The starting design was a helical minibinder of 67 residues, set against strands and loops of its target, a DinB superfamily protein from Gimesia.

Target sequence: MPDVTPTGPLSLPFEQAALILAACNTFQSVCGVASASLAREKIYYPYYDLGEKDNAWPIPGIIINDDDMNQQFMNRNLDQGGSLLVTFCFPVNENYVSENGEIEPENQILDFRNKLGAILNEMLALANTPNPDTNLCYLHVTRWEKWSTPVLLSSPHAAEEMMHAAFVLEWVA

Starting design: SRLMQEIKELVEENGDLDRLERLMERAAEQGISPFELFLRIAAQSDDPEYVRAIMEIMDRIIDRREQ

Predicted complex (target, then binder):
């Protein structure tokens, strides 16, 4: 665990997004944990890379990256904003495996979309409710902007199939 | 960068995969992690099979560079 505490407008949006996602009951359930603290351990920023030795796809996991290739802080005052790339890597749901042991892709996709929708709703509720764990209010989650189509993927670097989706999360301060 | 923008535009169109692989290999030669690149570009496509193809390209590039 890194010892550096995130501070300021370039680090706090990542940490606040991670804390809000970890507080989502649906994400805690996907991780098989009962606390935000434990769920936070499955959320990765500022760096996670399969090219590093010993790393695999983080399943279950969330990866938060900077989506600022086209965004800059042009202004040193009160109205700061940006966007984050948020990637969900969830395990397949074992309840939707056919009697032959085959993965049922339609049910997996619908189940995944339901979980993502629940997480998005929980984030909206958490962003609009006072939260003592987010006293540094750089994040006001107002919308999701970009969606990838949920897919069932497999990877040689992970011997496990997963449901994958990515979203662009906007924040304002 | 121009390379990143070219890759994103190609992915948005679900464009030619051979060209995409050449562009992604060039990005890797410039030091852009293939995994980070995948995370940044996958959201540009609305086609699950195209996203799967991008992931396969990423895996091939990672494997070649680990040689």
């Amino acid at each position: 665990m890194p010892d550096v505490t995130p501070t300021g407008p370039l680090s706090l949006p990542f940490e606040q997004a991670a804390l809000i996602l970890a507080a989502c009951n649906t994400f805690q359930s996907v991780c098989g944990v009962a606390s935000a603290s434990l769920a936070r351990e499955k959320i990765y920023y500022p760096y996670y890379d399969l090219g590093e030795k010993d790393n695999a796809w983080p399943i279950p996991g969330i990866i938060i990256n900077d989506d600022d290739m086209n965004q800059q802080f042009m202004n040193r005052n009160l109205d700061q904003g940006g966007s984050l790339l948020v990637t969900f890597c969830f395990p397949v749901n074992e309840n939707y495996v056919s009697e032959n042991g085959e993965i049922e892709p339609e049910n997996q996709i619908l189940d995944f979309r339901n979980k993502l929708g629940a997480i998005l709703n929980e984030m909206l509720a958490l962003a609009n409710t006072p939260n003592p764990d987010t006293n540094l209010c750089y994040l006001h989650v107002t919308r999701w902007e970009k969606w990838s189509t949920p897919v069932l993927l497999s990877s040689p670097h992970a011997a496990e199939e997963m449901m994958h989706a990515a979203f662009v999360l906007e924040w304002v301060a | 960068s121009r390379l990143m923008q070219e890759i994103k535009e190609l992915v948005e169109e679900n464009g030619d995969l051979d060209r995409l692989e050449r562009l992604m290999e060039r990005a890797a030669e410039q030091g852009i992690s293939p995994f980070e690149l995948f995370l940044r570009i996958a959201a540009q496509s609305d086609d699950p099979e195209y996203v799967r193809a991008i992931m396969e390209i990423m895996d091939r590039i990672i494997d070649r560079r680990e040689q």

All structures and binding outcomes here were computed, and none was measured. Binder helix 3 laid Phe35, Phe38 and Leu39 on a largely nonpolar patch around target Trp57 and Ile63, while helix 4 followed the target from Thr149 to His157. Each variant was built on the current lead, initially this design.

## Variant 1

F38L, D47N and D59F came together. Binder Phe38 had rested on target Trp57 and His164, and binder Asp47 had grazed target Thr149. Binder Asp59 had hydrogen-bonded to target Ser155 beside Pro156 and His157. The combination was predicted to be very harmful. No reliable binding arrangement emerged, leaving the cause unresolved.

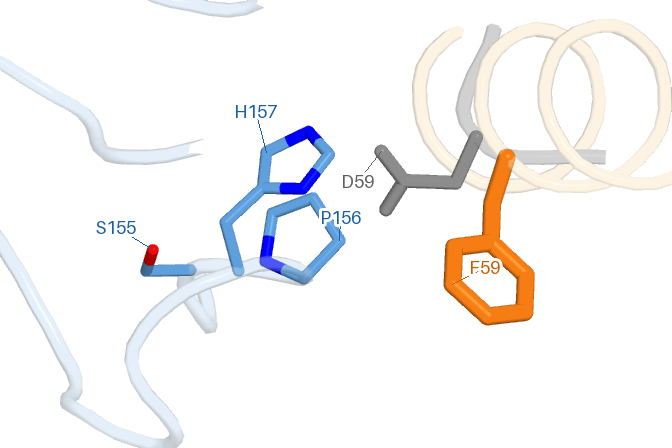
D59F beside target Ser155, Pro156 and His157, with the old side chain gray, the new one orange and target residues blue. The close-ups each come from a single predicted structure, whose polar contacts are dashed; the text follows the consensus of the predictions, so the two can differ.

## Variant 2

L39P replaced a helix 3 leucine that touched target Ile63 and Thr87. It was predicted to impair binding, and the binder's placement became uncertain. Proline may have cost packing or helix stability that nothing in this sequence made up for.

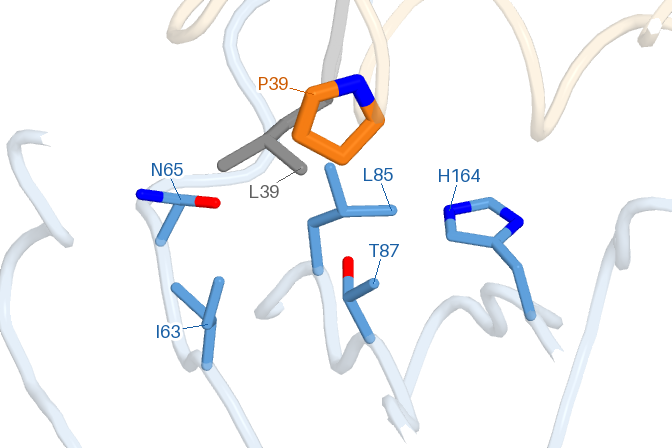
L39P near target Ile63, Leu85 and Thr87.

## Variant 3

Q44Y, V51I and E66R spanned helices 3 and 4. Binder Gln44 had brushed target Lys146, Val51 had met target Val151, and Glu66 had just reached target Gly51 and His157. Predicted to be helpful, the trio became the current lead.

Binder Tyr44 leaned on target Lys146, Ile51 kept valine's contact, and Arg66 hydrogen-bonded to target His157 and the backbones of Leu50 and Asn55. Binder Arg40 gained a salt bridge to target Asp68. Arginine at 66 plausibly suited the acidic target loop nearby, though no mutation was tested alone.

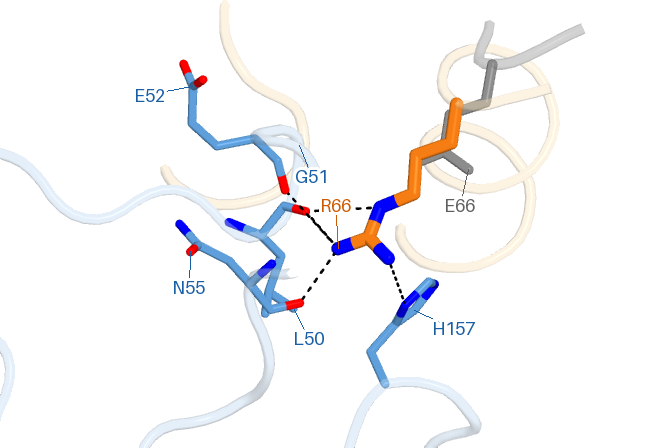
E66R with target Leu50, Asn55 and His157.

## Variant 4

F35W enlarged the binder ring lying against target Tyr48, Asp49, Leu50, Trp57 and Ile63, while D46N neutralized a loop residue skimming target Thr149. The pair was predicted to impair binding severely. Without a dependable model of the complex, neither mutation could be singled out.

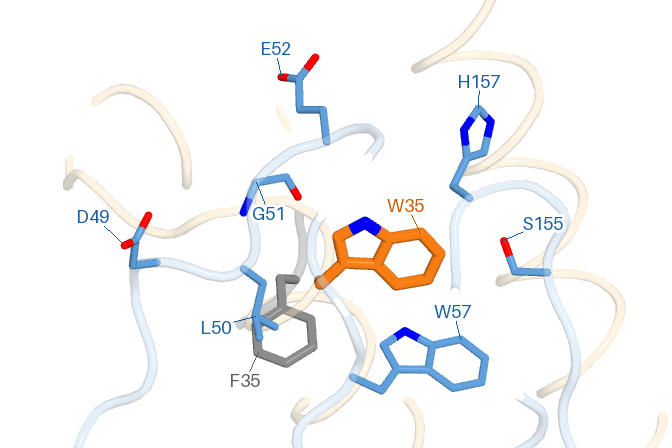
F35W near target Asp49, Leu50 and Trp57.

## Variant 5

F35R, Y44K and I51L altered the binder's contacts with the target's Trp57 patch, Lys146 and Val151, respectively. This set was predicted to be highly harmful and gave no trustworthy placement. Putting charge on a nonpolar patch was one possible cause.

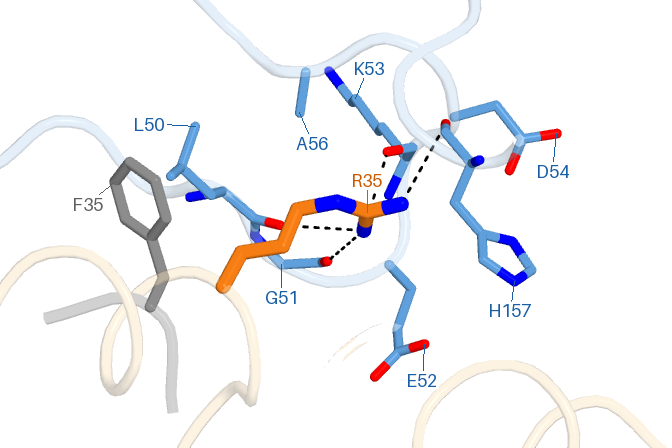
F35R near target Leu50, Asp54 and Ala56.

## Variant 6

F35R alone replaced the ring on the target's Trp57 patch. It was predicted to impair binding greatly, again leaving the complex ill-defined. Arginine was thus damaging by itself, probably because its charged tip substituted poorly for a hydrophobic ring.

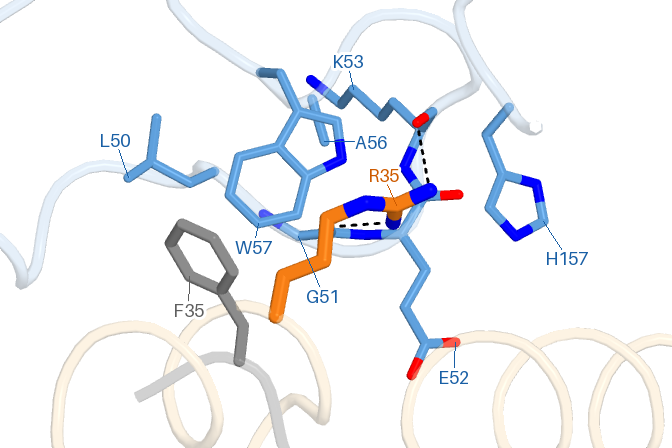
F35R with target Leu50, Trp57 and His157.

## Variant 7

I51M changed the helix 4 isoleucine resting on target Val151. The swap was predicted to be harmful. Methionine reached target Ser148 instead, and binder Arg52 left target Leu153. A compact, branched side chain may have fitted this strand better.

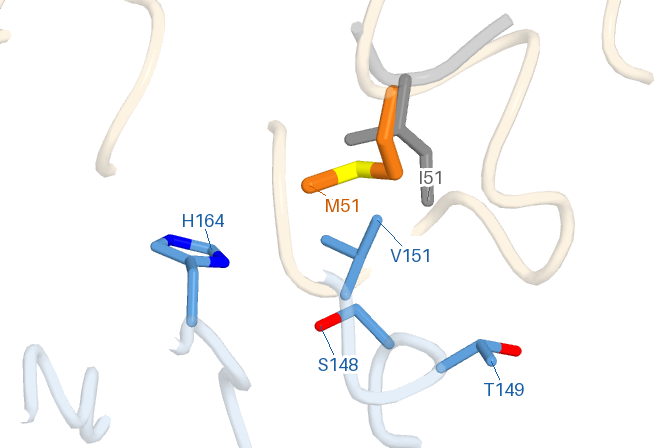
I51M among target Ser148, Thr149 and Val151.

## Variant 8

S33Y replaced a loop serine hydrogen-bonded to target Asp49, and A42Q lengthened a helix 3 residue in faint contact with target Ser148. Together they were predicted to impair binding. Binder Tyr33 met target Tyr47 and Gln42 met target His164, but binder Leu39 lost a contact with target Trp57. The added packing perhaps failed to repay that loss and the missing serine bond.

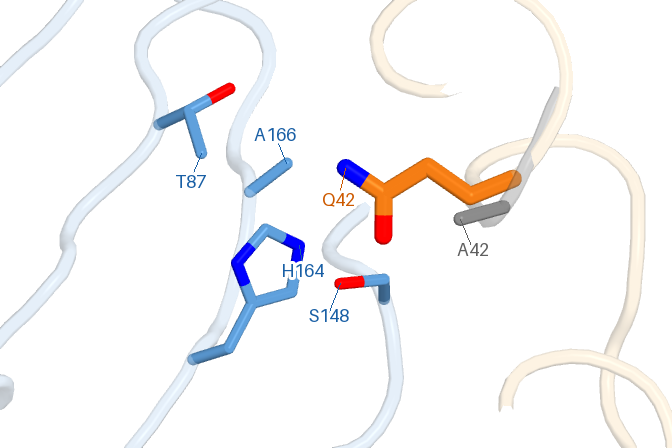
A42Q near target Thr87, Ser148 and His164.

## Variant 9

F35K put lysine where binder Phe35 had spread across the target's Trp57 patch. It was predicted to be very harmful. Lysine retained only target Trp57, suggesting that a flexible, charged chain covered this surface poorly.

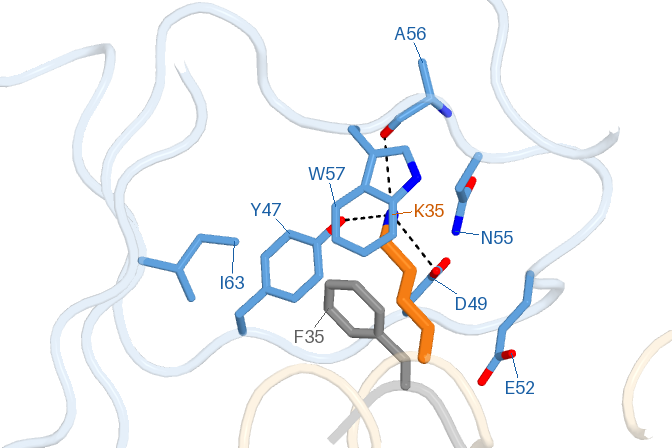
F35K with target Asp49, Trp57 and Ile63.

## Variant 10

F35A removed the ring from the target's Trp57 patch, Y44R replaced the tyrosine on target Lys146, and R66E reverted the arginine bonded to target Leu50, Asn55 and His157. The result was predicted to be harmful. Binder Ala35 kept only target Leu50, while Arg44 and Glu66 scarcely reached the target. Lost packing and lost hydrogen bonds could both have contributed.

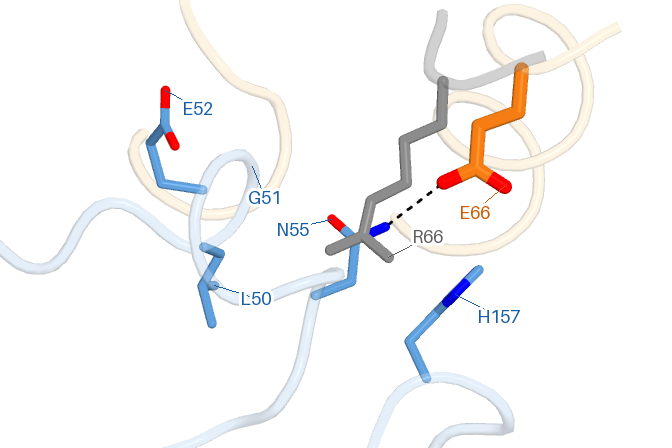
R66E beside target Leu50, Asn55 and His157.

## Variant 11

F35R and L39H changed helix 3 neighbors that both touched target Trp57 and Ile63. They were predicted to impair binding sharply. Binder His39 retained those partners, but Arg35 turned to the backbone of target His157. Since F35R alone had done similar damage, histidine's share remained unclear.

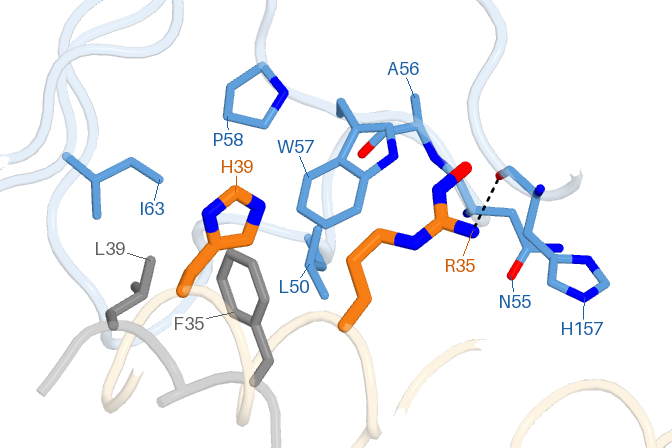
L39H and F35R with target Trp57, Ile63 and His157.

## Variant 12

F35H set a smaller, more polar ring where phenylalanine had covered the target's Trp57 patch. This was predicted to be severely harmful. Histidine merely grazed target Asn55 and Trp57, implying that aromatic character was not enough.

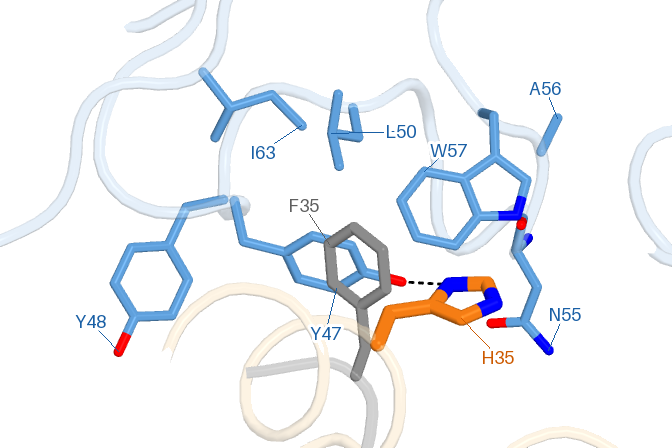
F35H near target Asn55, Trp57 and Ile63.

## Variant 13

D46E extended the binder loop residue near target Thr149, and D63F replaced a helix 4 aspartate hydrogen-bonded to target His157. The two were predicted to impair binding greatly. Losing that bond may have mattered, but the modelled complex was too uncertain to tell.

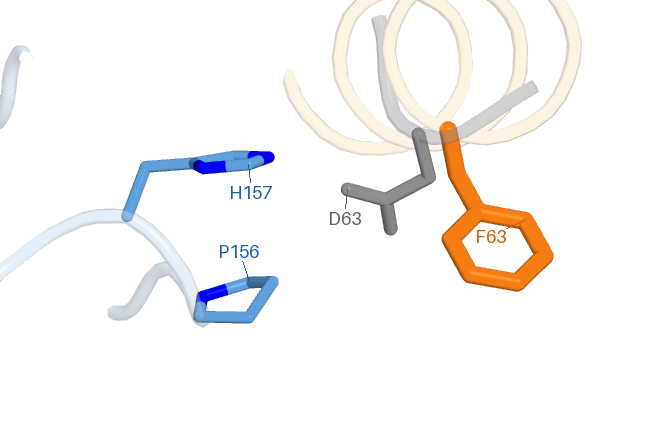
D63F laid onto the earlier design's pose, beside target Pro156 and His157.

## Variant 14

F35V traded the ring on the target's Trp57 patch for a small, branched side chain. It was predicted to be harmless, with no clear gain, so the current lead kept Phe35. Valine touched target Asp54, and binder Leu39 picked up target Pro58 and Met162. A nonpolar replacement apparently could be tolerated when neighboring contacts adjusted.

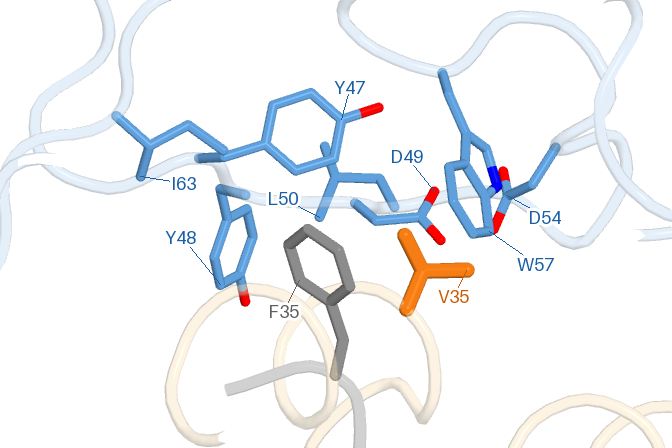
F35V among target Tyr48, Asp54 and Trp57.

## Variant 15

L39P returned, paired with A43L. Binder Leu39 had contacted target Trp57, Ile63 and Thr87, and binder Ala43 had sat on target Ser148. The pair was predicted to improve binding and entered the current lead.

Binder Pro39 settled on target Leu85 and Thr87, while Leu43 spanned target Leu85, Lys146, Trp147, Ser148 and Ala166. The larger leucine may have compensated for proline, although the mutations retained from variant 3 had also changed the context.

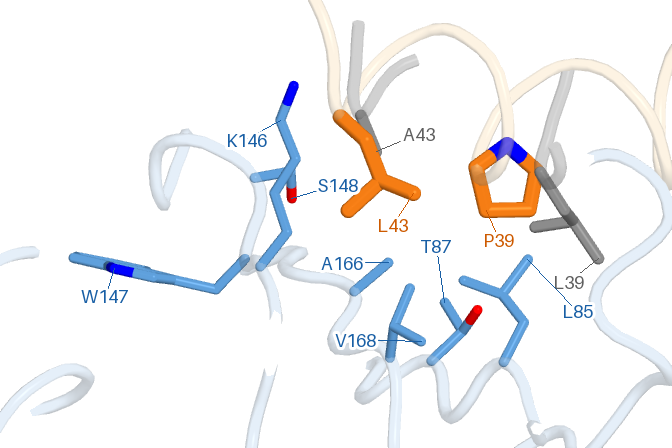
A43L and L39P with target Leu85, Thr87, Trp147 and Ala166.

## Variant 16

A28V altered a helix 2 alanine that had no consistent contact with the target. It was predicted to be very helpful and was carried forward. Valine also stayed off the interface, yet binder Phe35 gained target Tyr47, Asn55 and Ala56 while leaving Leu50. Direct contacts did not explain the gain; altered packing within the binder may have repositioned helix 3.

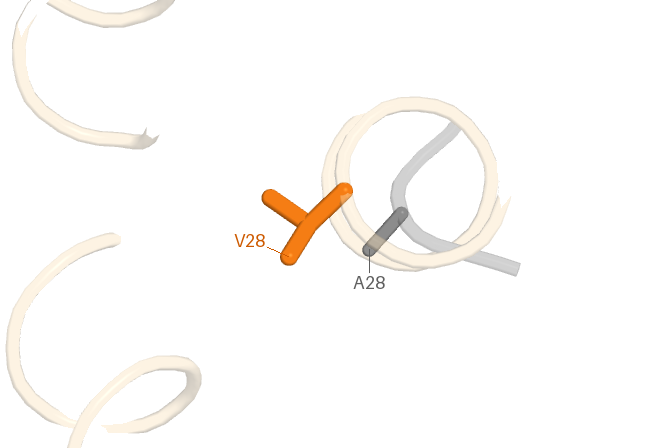
A28V, with no target residue close enough to draw.

## Variant 17

R40L replaced a helix 3 arginine that hydrogen-bonded to the target's Asp66 backbone, formed a salt bridge with its Asp67 and touched its Leu85. The mutation was predicted to be highly harmful. Leucine lay against target Met69 and Leu85 but made neither polar link, and binder Arg66 lost a salt bridge to target Asp54. This acidic stretch probably favored a positive hydrogen-bond donor.

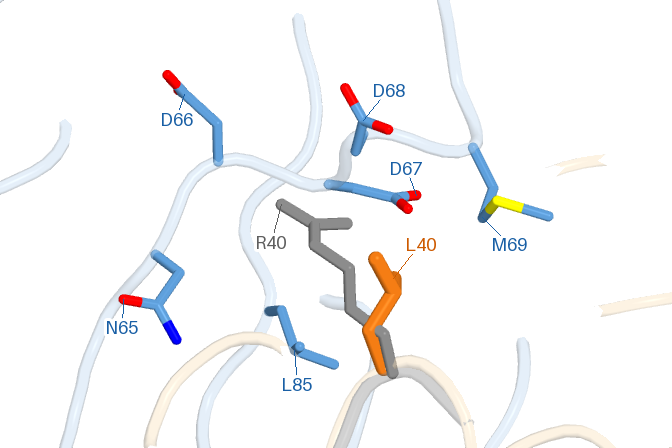
R40L beside target Asp66, Asp67, Met69 and Leu85.

## The resulting design

The best design was variant 16, carrying A28V, L39P, A43L, Q44Y, V51I and E66R. Together these were predicted to improve binding greatly over the start, with a confidently modelled interface.

Final sequence: SRLMQEIKELVEENGDLDRLERLMERAVEQGISPFELFPRIALYSDDPEYIRAIMEIMDRIIDRRRQ

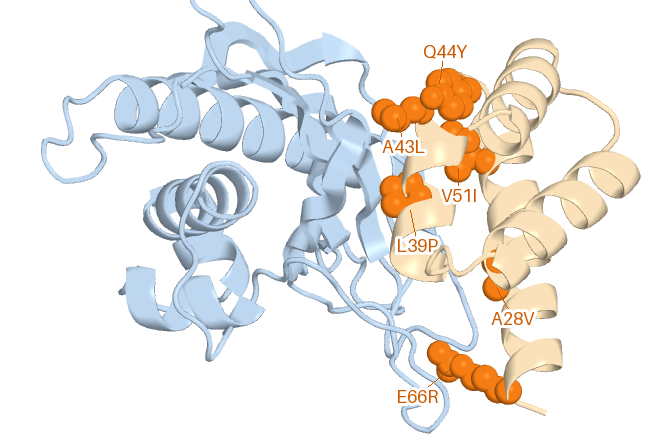
The final complex, with the target pale blue, the binder pale orange and side chains that differ from the start as orange spheres.

The predictions favored a nonpolar face on binder helix 3: Phe35 and Phe38 around target Trp57, and Pro39 together with Leu43 around target Leu85. On helix 4, Met55 added packing against target Trp57 and Leu153. Away from the interface, valine was preferred to alanine at binder position 28.

Around that core, the favored design matched charges and hydrogen bonds. Binder Arg40 paired with target Asp67, Arg66 with target Asp49 and Asp54, Asp59 with target Ser155, and Asp63 with target His157.

The predictions argued against arginine, lysine or histidine at binder position 35, where valine was tolerated, and against leucine at 40, methionine at 51, and proline at 39 without its accompanying mutations.